# A nanobody against Arabidopsis PMI1

Target, PLASTID MOVEMENT IMPAIRED 1 (PMI1) of Arabidopsis thaliana: LVRIGMQKLSCLLSVEVVAAQNLPASMNGLRLGVCVRKKETKDGAVQTMPCRVSQGSADFEETLFIKCHVYYSPANGKGSPAKFEARPFLFYLFAVDAKELEFGRHVVDLSELIQESVEKMNYEGARVRQWDMNWGLSGKAKGGELALKLGFQI

Starting nanobody: EVQLVESGGGLVQPGGSLRLSCAASGFTFSSEYWIGWVRRAPGKGEELVARISGSGDSTSYADSVKGRFTISADISKNTAYLQMNSLRVEDTAVYYCARDYSELWDFDYWGQGTLVTVSS

The predicted pose of the binder on its target:
């Protein structure tokens, strides 16, 4: 049992998928989706509804919620801060009707977001639980961007 | 044969609540399917409202309803629900329950629809 002595934190990862933008004209008419899944176990994949590219943009305006757990060792009050086990998620844009196309992949570790939120509260008194992401795309979508807002709830 | 039967629509005032039900038969909820609520307002195309995985572990909402609507499933009753709170006039539409087969992101089976009218 690899997590002996750790506590289990139940989390809800929120992924607001705003838009894919500045896409080349060659992509107009394609149906795009955004997939989010656990990187390590390859299970729990969640995808947006397909969104058709029009004038270089696919405006998803959809929020995904994914139940997950993050294990951690609590702070001990002797200067040892809480330590959170890695919980990486894989994000990628895909074309529904042309799954062979690749537009780049991005990894976000939920444990790092939680750690940042804890640190901001401890040192600045600021509650930070949302992160705006604007990721450059590659492949056929080179020059474009994927706009997301990531968050979590406990 | 696969069937989806919606119920729970009606007339409600702005700020009110309704709960829609979608009883499924001919298949069992599983991780292979998503069950969704799609709405069609007069003069408008289809809008995805909310979707839940057959396992119940993942959900998705249009940002226009996020925080007001909650989708859920009772696997033992093979039924999905849409709890609609803080209703607005713009939520007026026919609401369809549909099965979302993830390979093609096409809904392959649809219910008959249930009318929700939000009016003062």
């Amino acid at each position: 049992l690899v997590r002996i002595g750790m506590q289990k934190l139940s989390c809800l990862l929120s992924v607001e998928v705003v838009a894919a933008q500045n896409l080349p004209a060659s992509m107009n008419g394609l149906r795009l989706g955004v997939c989010v899944r656990k990187k390590e176990t390859k299970d729990g994949a969640v995808q947006t509804m397909p969104c058709r590219v029009s004038q270089g943009s696919a405006d998803f305006e959809e929020t995904l919620f994914i139940k997950c757990h993050v294990y951690y060792s609590p702070a001990n009050g002797k200067g040892s801060p809480a330590k959170f086990e890695a919980r990486p998620f894989l994000f990628y844009l895909f074309a529904v009707d042309a799954k062979e196309l690749e537009f780049g992949r991005h990894v976000v570790d939920l444990s790092e977001l939680i750690q940042e939120s804890v640190e901001k509260m401890n040192y600045e008194g600021a509650r930070v639980r949302q992160w705006d992401m604007n990721w450059g795309l590659s492949g056929k979508a080179k020059g474009g961007e994927l706009a997301l807002k990531l968050g979590f709830q406990i | 044969e696969v069937q989806l039967v919606e119920s729970g629509g009606g007339l409600v005032q702005p700020g009110g609540s309704l709960r829609l039900s979608c009883a499924a038969s001919g298949f069992t909820f599983s991780s292979e399917y998503w069950i969704g609520w799609v709405r069609r307002a007069p003069g408008k195309g289809e809008e995805l409202v909310a979707r839940i995985s057959g396992s119940g572990d993942s959900t998705s909402y249009a940002d226009s309803v996020k925080g007001r609507f909650t989708i859920s499933a009772d696997i033992s009753k093979n039924t999905a629900y849409l709890q609609m709170n803080s209703l607005r006039v713009e939520d007026t539409a026919v609401y369809y329950c549909a099965r979302d087969y993830s390979e093609l992101w096409d809904f392959d089976y649809w219910g008959q629809g249930t009318l929700v009218t939000v009016s003062s």

The target site comprises strand residues E16, K38, A45 to Q47, E61 to K67 and F94, with loop residues G44, T48 to P50, V96 and K99. All structures and outcomes here are computed, and none has been checked by experiment.

Numbering is sequential along each chain, rather than by an antibody scheme. Below, residues belong to the binder unless marked as the target's. Each candidate modifies the working design, the best so far, beginning with a nanobody that cannot be placed reliably on the target.

## The CDR loops

What does W34→M/G56→W/W105→Y/F107→W do across the three binding loops?

Prediction: The candidate is predicted to bind as poorly as the start, which remains the working design. Neither has a dependable pose, so there are no contacts to compare.

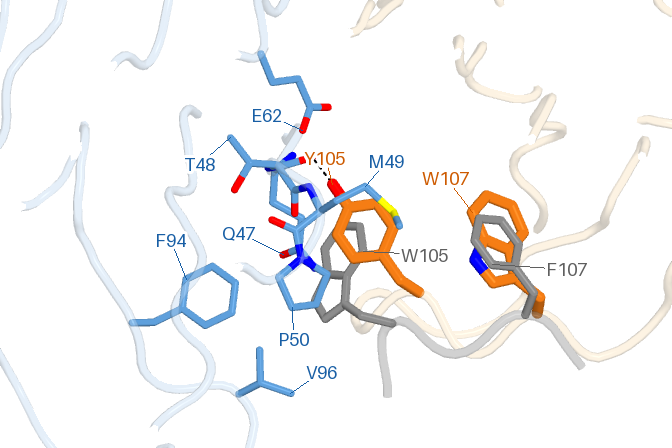
W105→Y/F107→W is shown with old side chains in gray, new ones in orange and target residues, including Q47, M49, P50 and F94, in blue. Only one of the repeated predictions is pictured each time, with dashes for its possible hydrogen bonds; only those that persist from model to model count as bonds in the text.

How does Y101→S/S102→G/W105→Y/D106→S, all in CDR3, affect the complex?

Prediction: It is predicted to stabilize the complex greatly and becomes the working design. A defined pose emerges, with Y105 hydrogen-bonding to target Q47 and resting against target Q47, P50, F94 and V96. Tyrosine's ring and hydroxyl suit this largely nonpolar patch with a polar edge. Yet the previous candidate also has Y105, so the surrounding sequence probably matters, although S101, G102 and S106 make no lasting contact.

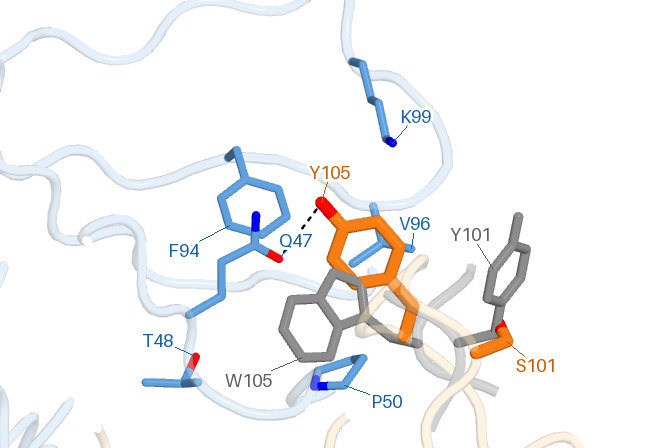
W105→Y/Y101→S appears with target Q47, P50, F94 and V96.

What follows from E103→Y/L104→E/Y105→L in the same loop?

Prediction: Binding is predicted to stay about the same, and the changes are dropped. L105 keeps the packing against target Q47, P50 and F94 but loses the hydrogen bond and the contact with target V96. Y103 only grazes the target, position 104 stays out of contact, and S60 leaves target E62 and L64. The tyrosine's hydrogen bond appears dispensable.

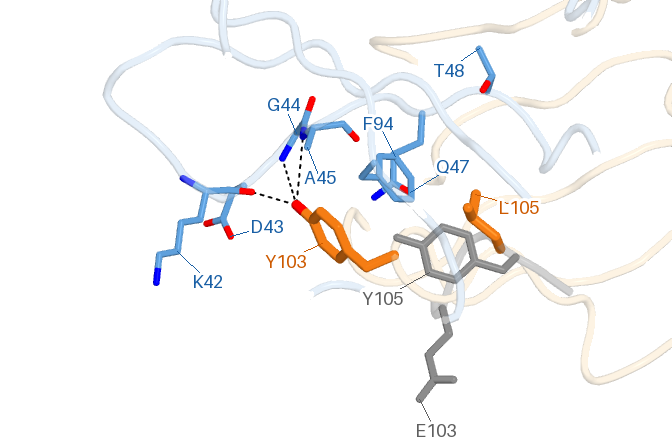
Y105→L/E103→Y is drawn with target K42, A45, Q47 and F94.

How does CDR3 respond to G102→E/E103→G/S106→D?

Prediction: This candidate is predicted to bind far worse and is discarded. None of these positions holds the target steadily before or after. Elsewhere, R51 loses its salt bridge to target E62 and its contact with target M49, and L48 parts from target E62, although Y105 gains a hydrogen bond to that glutamate. Altered loop shape or charge may be disturbing the interface indirectly.

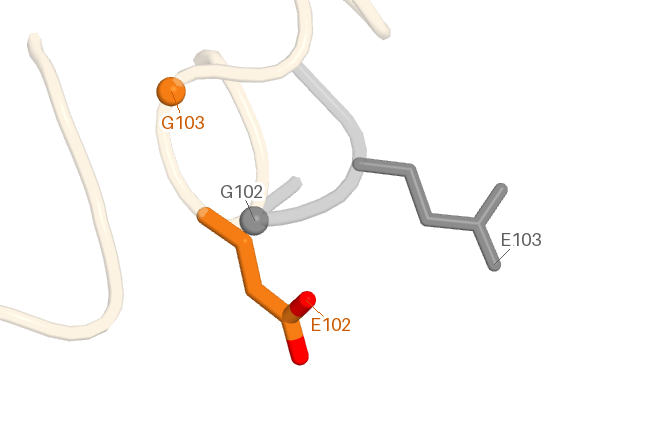
E103→G/G102→E is shown with the old binder laid onto the new pose.

## The framework and neighboring loops

What happens with D63→N/G102→P/E103→Y/L104→E, spanning the framework and CDR3?

Prediction: The combination is predicted to improve binding and is carried forward. Framework D63 puts a negative charge close to target E16. Neutral N63 hydrogen-bonds to that glutamate instead, while still bonding with target E61 and T63. Relief of repulsion is a likely explanation, since positions 102 to 104 have no steady contact either way, but an effect of proline on loop shape cannot be excluded.

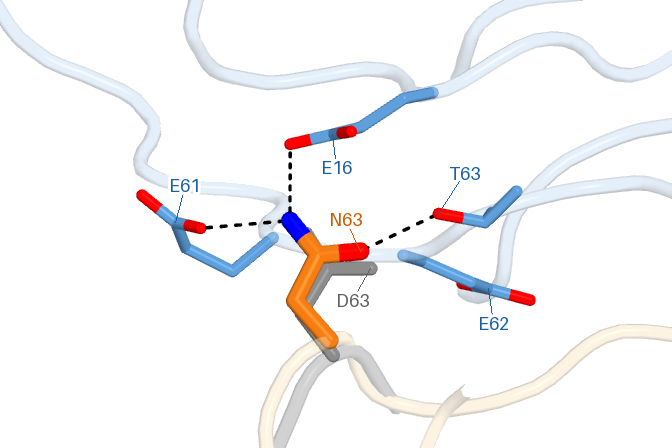
D63→N sits among target E16, E61, E62 and T63.

How does F29→I/E32→G/S58→Y in CDR1 and CDR2 fare?

Prediction: It is predicted to destabilize the complex, so the working design stands. S58 touches target V46, whereas Y58 also reaches target G44 and I66 and hydrogen-bonds to the backbone of target G44. These gains do not explain the outcome. Positions 29 and 32 stay off the target, though glycine might loosen CDR1.

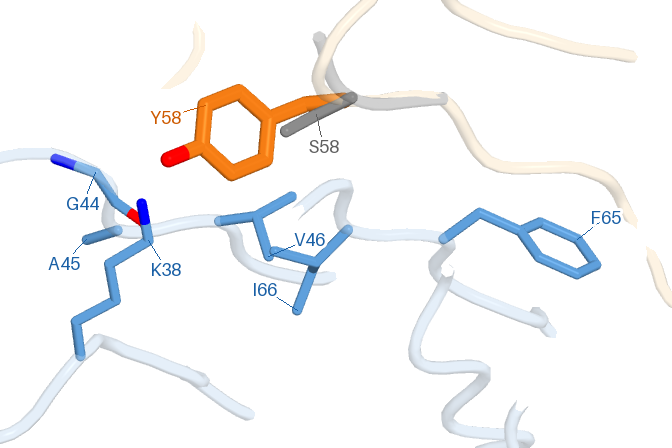
S58→Y is shown beside target G44, V46 and I66.

What about S31→R/S58→Y in the same loops?

Prediction: Predicted binding is essentially unchanged, and neither change is kept. Y58 makes the same new contacts, and position 31 remains away from the target. Other contacts form, including D57 against target K67, while L48 loses target M49. Additional contacts do not guarantee a better design.

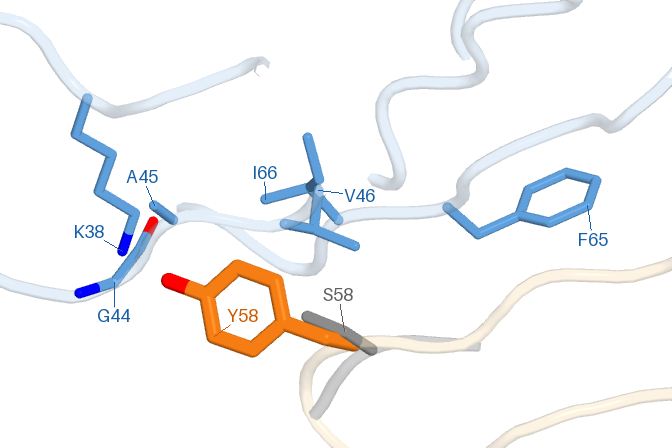
S58→Y appears with target K38, G44, V46 and I66.

What is the effect of K66→A/D100→Y in the framework and CDR3?

Prediction: The pair is predicted to stabilize the complex and joins the working design. K66 forms a salt bridge with target E16, hydrogen-bonds to target T63 and lies against target F65, whereas A66 merely brushes target T63. Meanwhile, Y100 settles against target M49, which D100 scarcely reaches. New hydrogen bonds link N63 to the backbone of target T63, and the P102 backbone to target Q47. An aromatic ring suits methionine's nonpolar side chain and may outweigh the lost salt bridge, but neither change is tested alone.

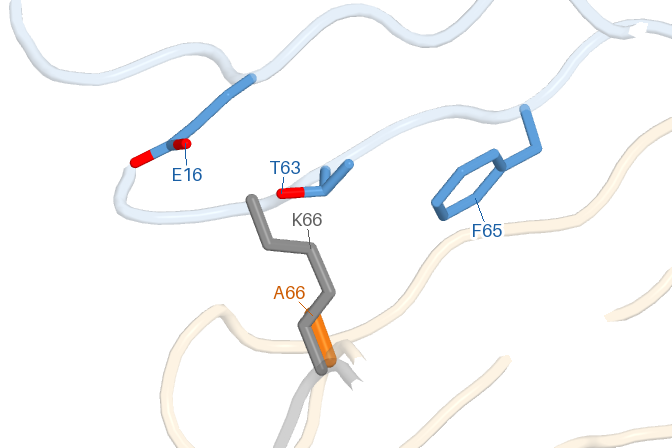
K66→A is drawn with target E16, T63 and F65.

Where does E32→N/A66→S, in CDR1 and the framework, lead?

Prediction: The complex is predicted to be about as stable as before, and the pair is set aside. Position 32 remains out of contact, and S66 only skims target T63 and F65. P102 loses its bond to target Q47 and Y105 its contact with target K99, suggesting that neither interaction is critical.

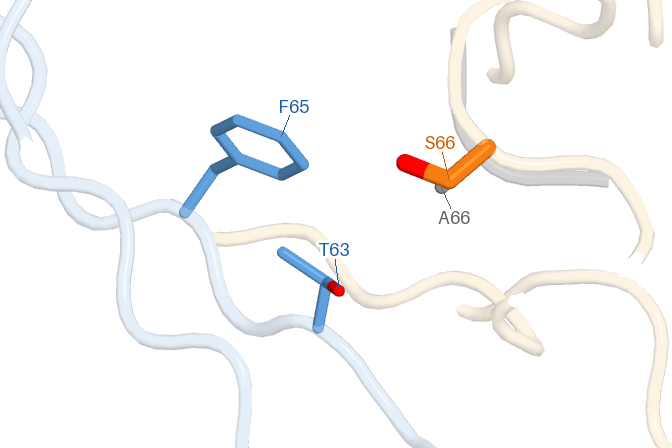
A66→S is shown near target T63 and F65.

## The middle of CDR3

What does Y103→S do alone?

Prediction: It is predicted to leave binding about level and is not adopted. Neither side chain engages the target steadily, although D57 gains contact with target K67. The ring at 103 therefore seems to contribute little.

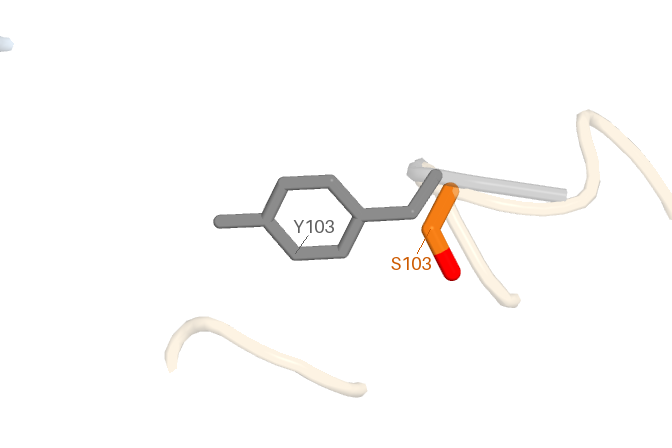
Y103→S is shown with no target residue close enough to draw.

And what does Y105→I do alone?

Prediction: The candidate is predicted to bind about equally well, so Y105 stays. Isoleucine keeps contact with target Q47, P50 and F94 but not target V96 or K99, while Y100 gains a hydrogen bond to target Q47. As with leucine earlier, covering the middle of this patch appears sufficient.

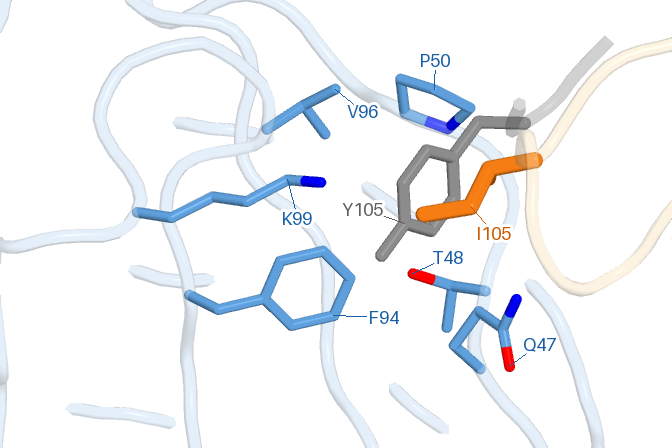
Y105→I appears with target Q47, P50, F94, V96 and K99.

## CDR2 and the surrounding surface

How does F29→I/S58→Y affect the working design?

Prediction: It is predicted to improve binding slightly and is kept. Where S58 now makes only glancing contacts, the larger Y58 lies across target G44, A45, V46 and I66 and hydrogen-bonds to the backbone of target G44. D57 gains packing against target K67, and position 29 stays off the target. The contrast with F29→I/E32→G/S58→Y casts suspicion on G32, although positions 66 and 100 also differ.

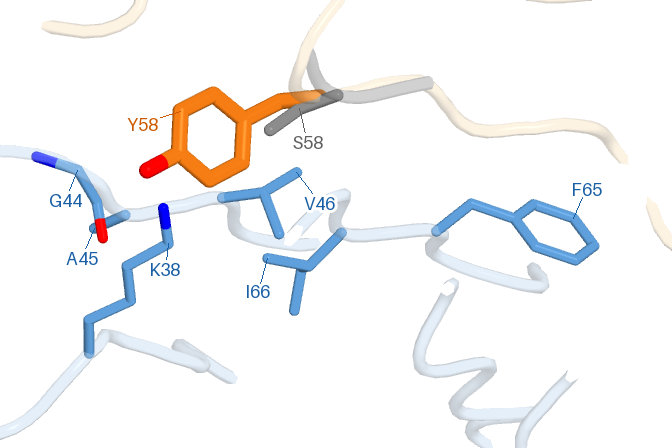
S58→Y is drawn beside target G44, A45, V46 and I66.

What comes of G56→D/T59→V/F107→S in CDR2 and CDR3?

Prediction: These changes are predicted to impair binding severely and are rejected. D56 turns a faint contact with target K67 into a salt bridge, and V59 preserves the backbone bond to target F65. However, S107 gives up the phenylalanine's packing against target M49, while L48 loses target E62 and Y105 its packing against target K99. Uncovering the methionine is a plausible cause, though the other changes may contribute.

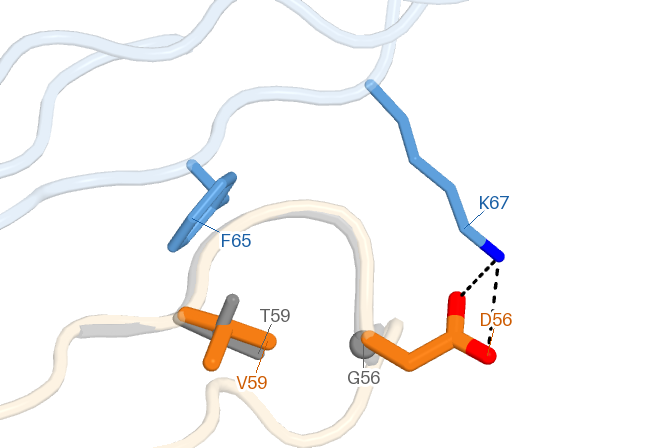
T59→V/G56→D is shown with target F65 and K67.

What happens when I29→F/A66→K/Y100→D restores three starting residues?

Prediction: The candidate is predicted to bind worse and is not retained. K66 regains its salt bridge to target E16 and its contacts with target T63 and F65, D100 loses target M49, and position 29 still makes no steady contact. This again suggests that packing against the methionine is worth more than the lysine's interactions.

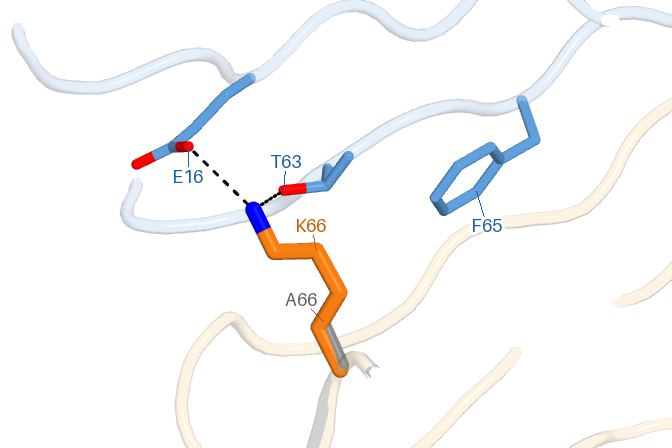
A66→K appears with target E16, T63 and F65.

## The whole interface

The best design overall is the working design produced by F29→I/S58→Y: EVQLVESGGGLVQPGGSLRLSCAASGFTISSEYWIGWVRRAPGKGEELVARISGSGDYTSYANSVAGRFTISADISKNTAYLQMNSLRVEDTAVYYCARYSPYEYSFDYWGQGTLVTVSS

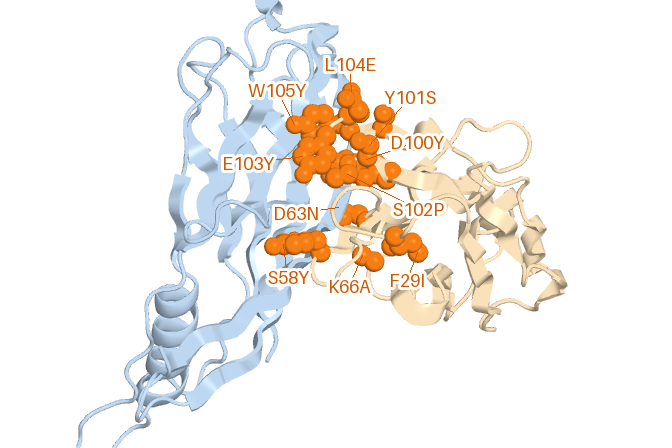
The final complex shows the target in pale blue and the binder in pale orange, with side chains that differ from the start as orange spheres.

The predictions favor a binder that pairs with the target's strand from E61 to K67, using backbone hydrogen bonds from D57, T59, Y61 and N63. Alongside this pairing, positively charged R51 and the small polar S60 engage target E62, and a neutral amide at 63 appears to suit target E16 better than an acid.

They also favor nonpolar cover for target M49 from L48, Y100 and F107, and aromatic W34 and Y58 against target V46, though any gain from Y58 is small. Position 105 covers target P50 and F94 and accepts tyrosine, isoleucine or, apparently, leucine.

The predictions argue against small polar residues at 100 or 107, even when a salt bridge is gained at 66 or 56. They also suggest caution with glycine at 32 and with the combination of E102, G103 and D106, since residues that hardly touch the target may still position those that do.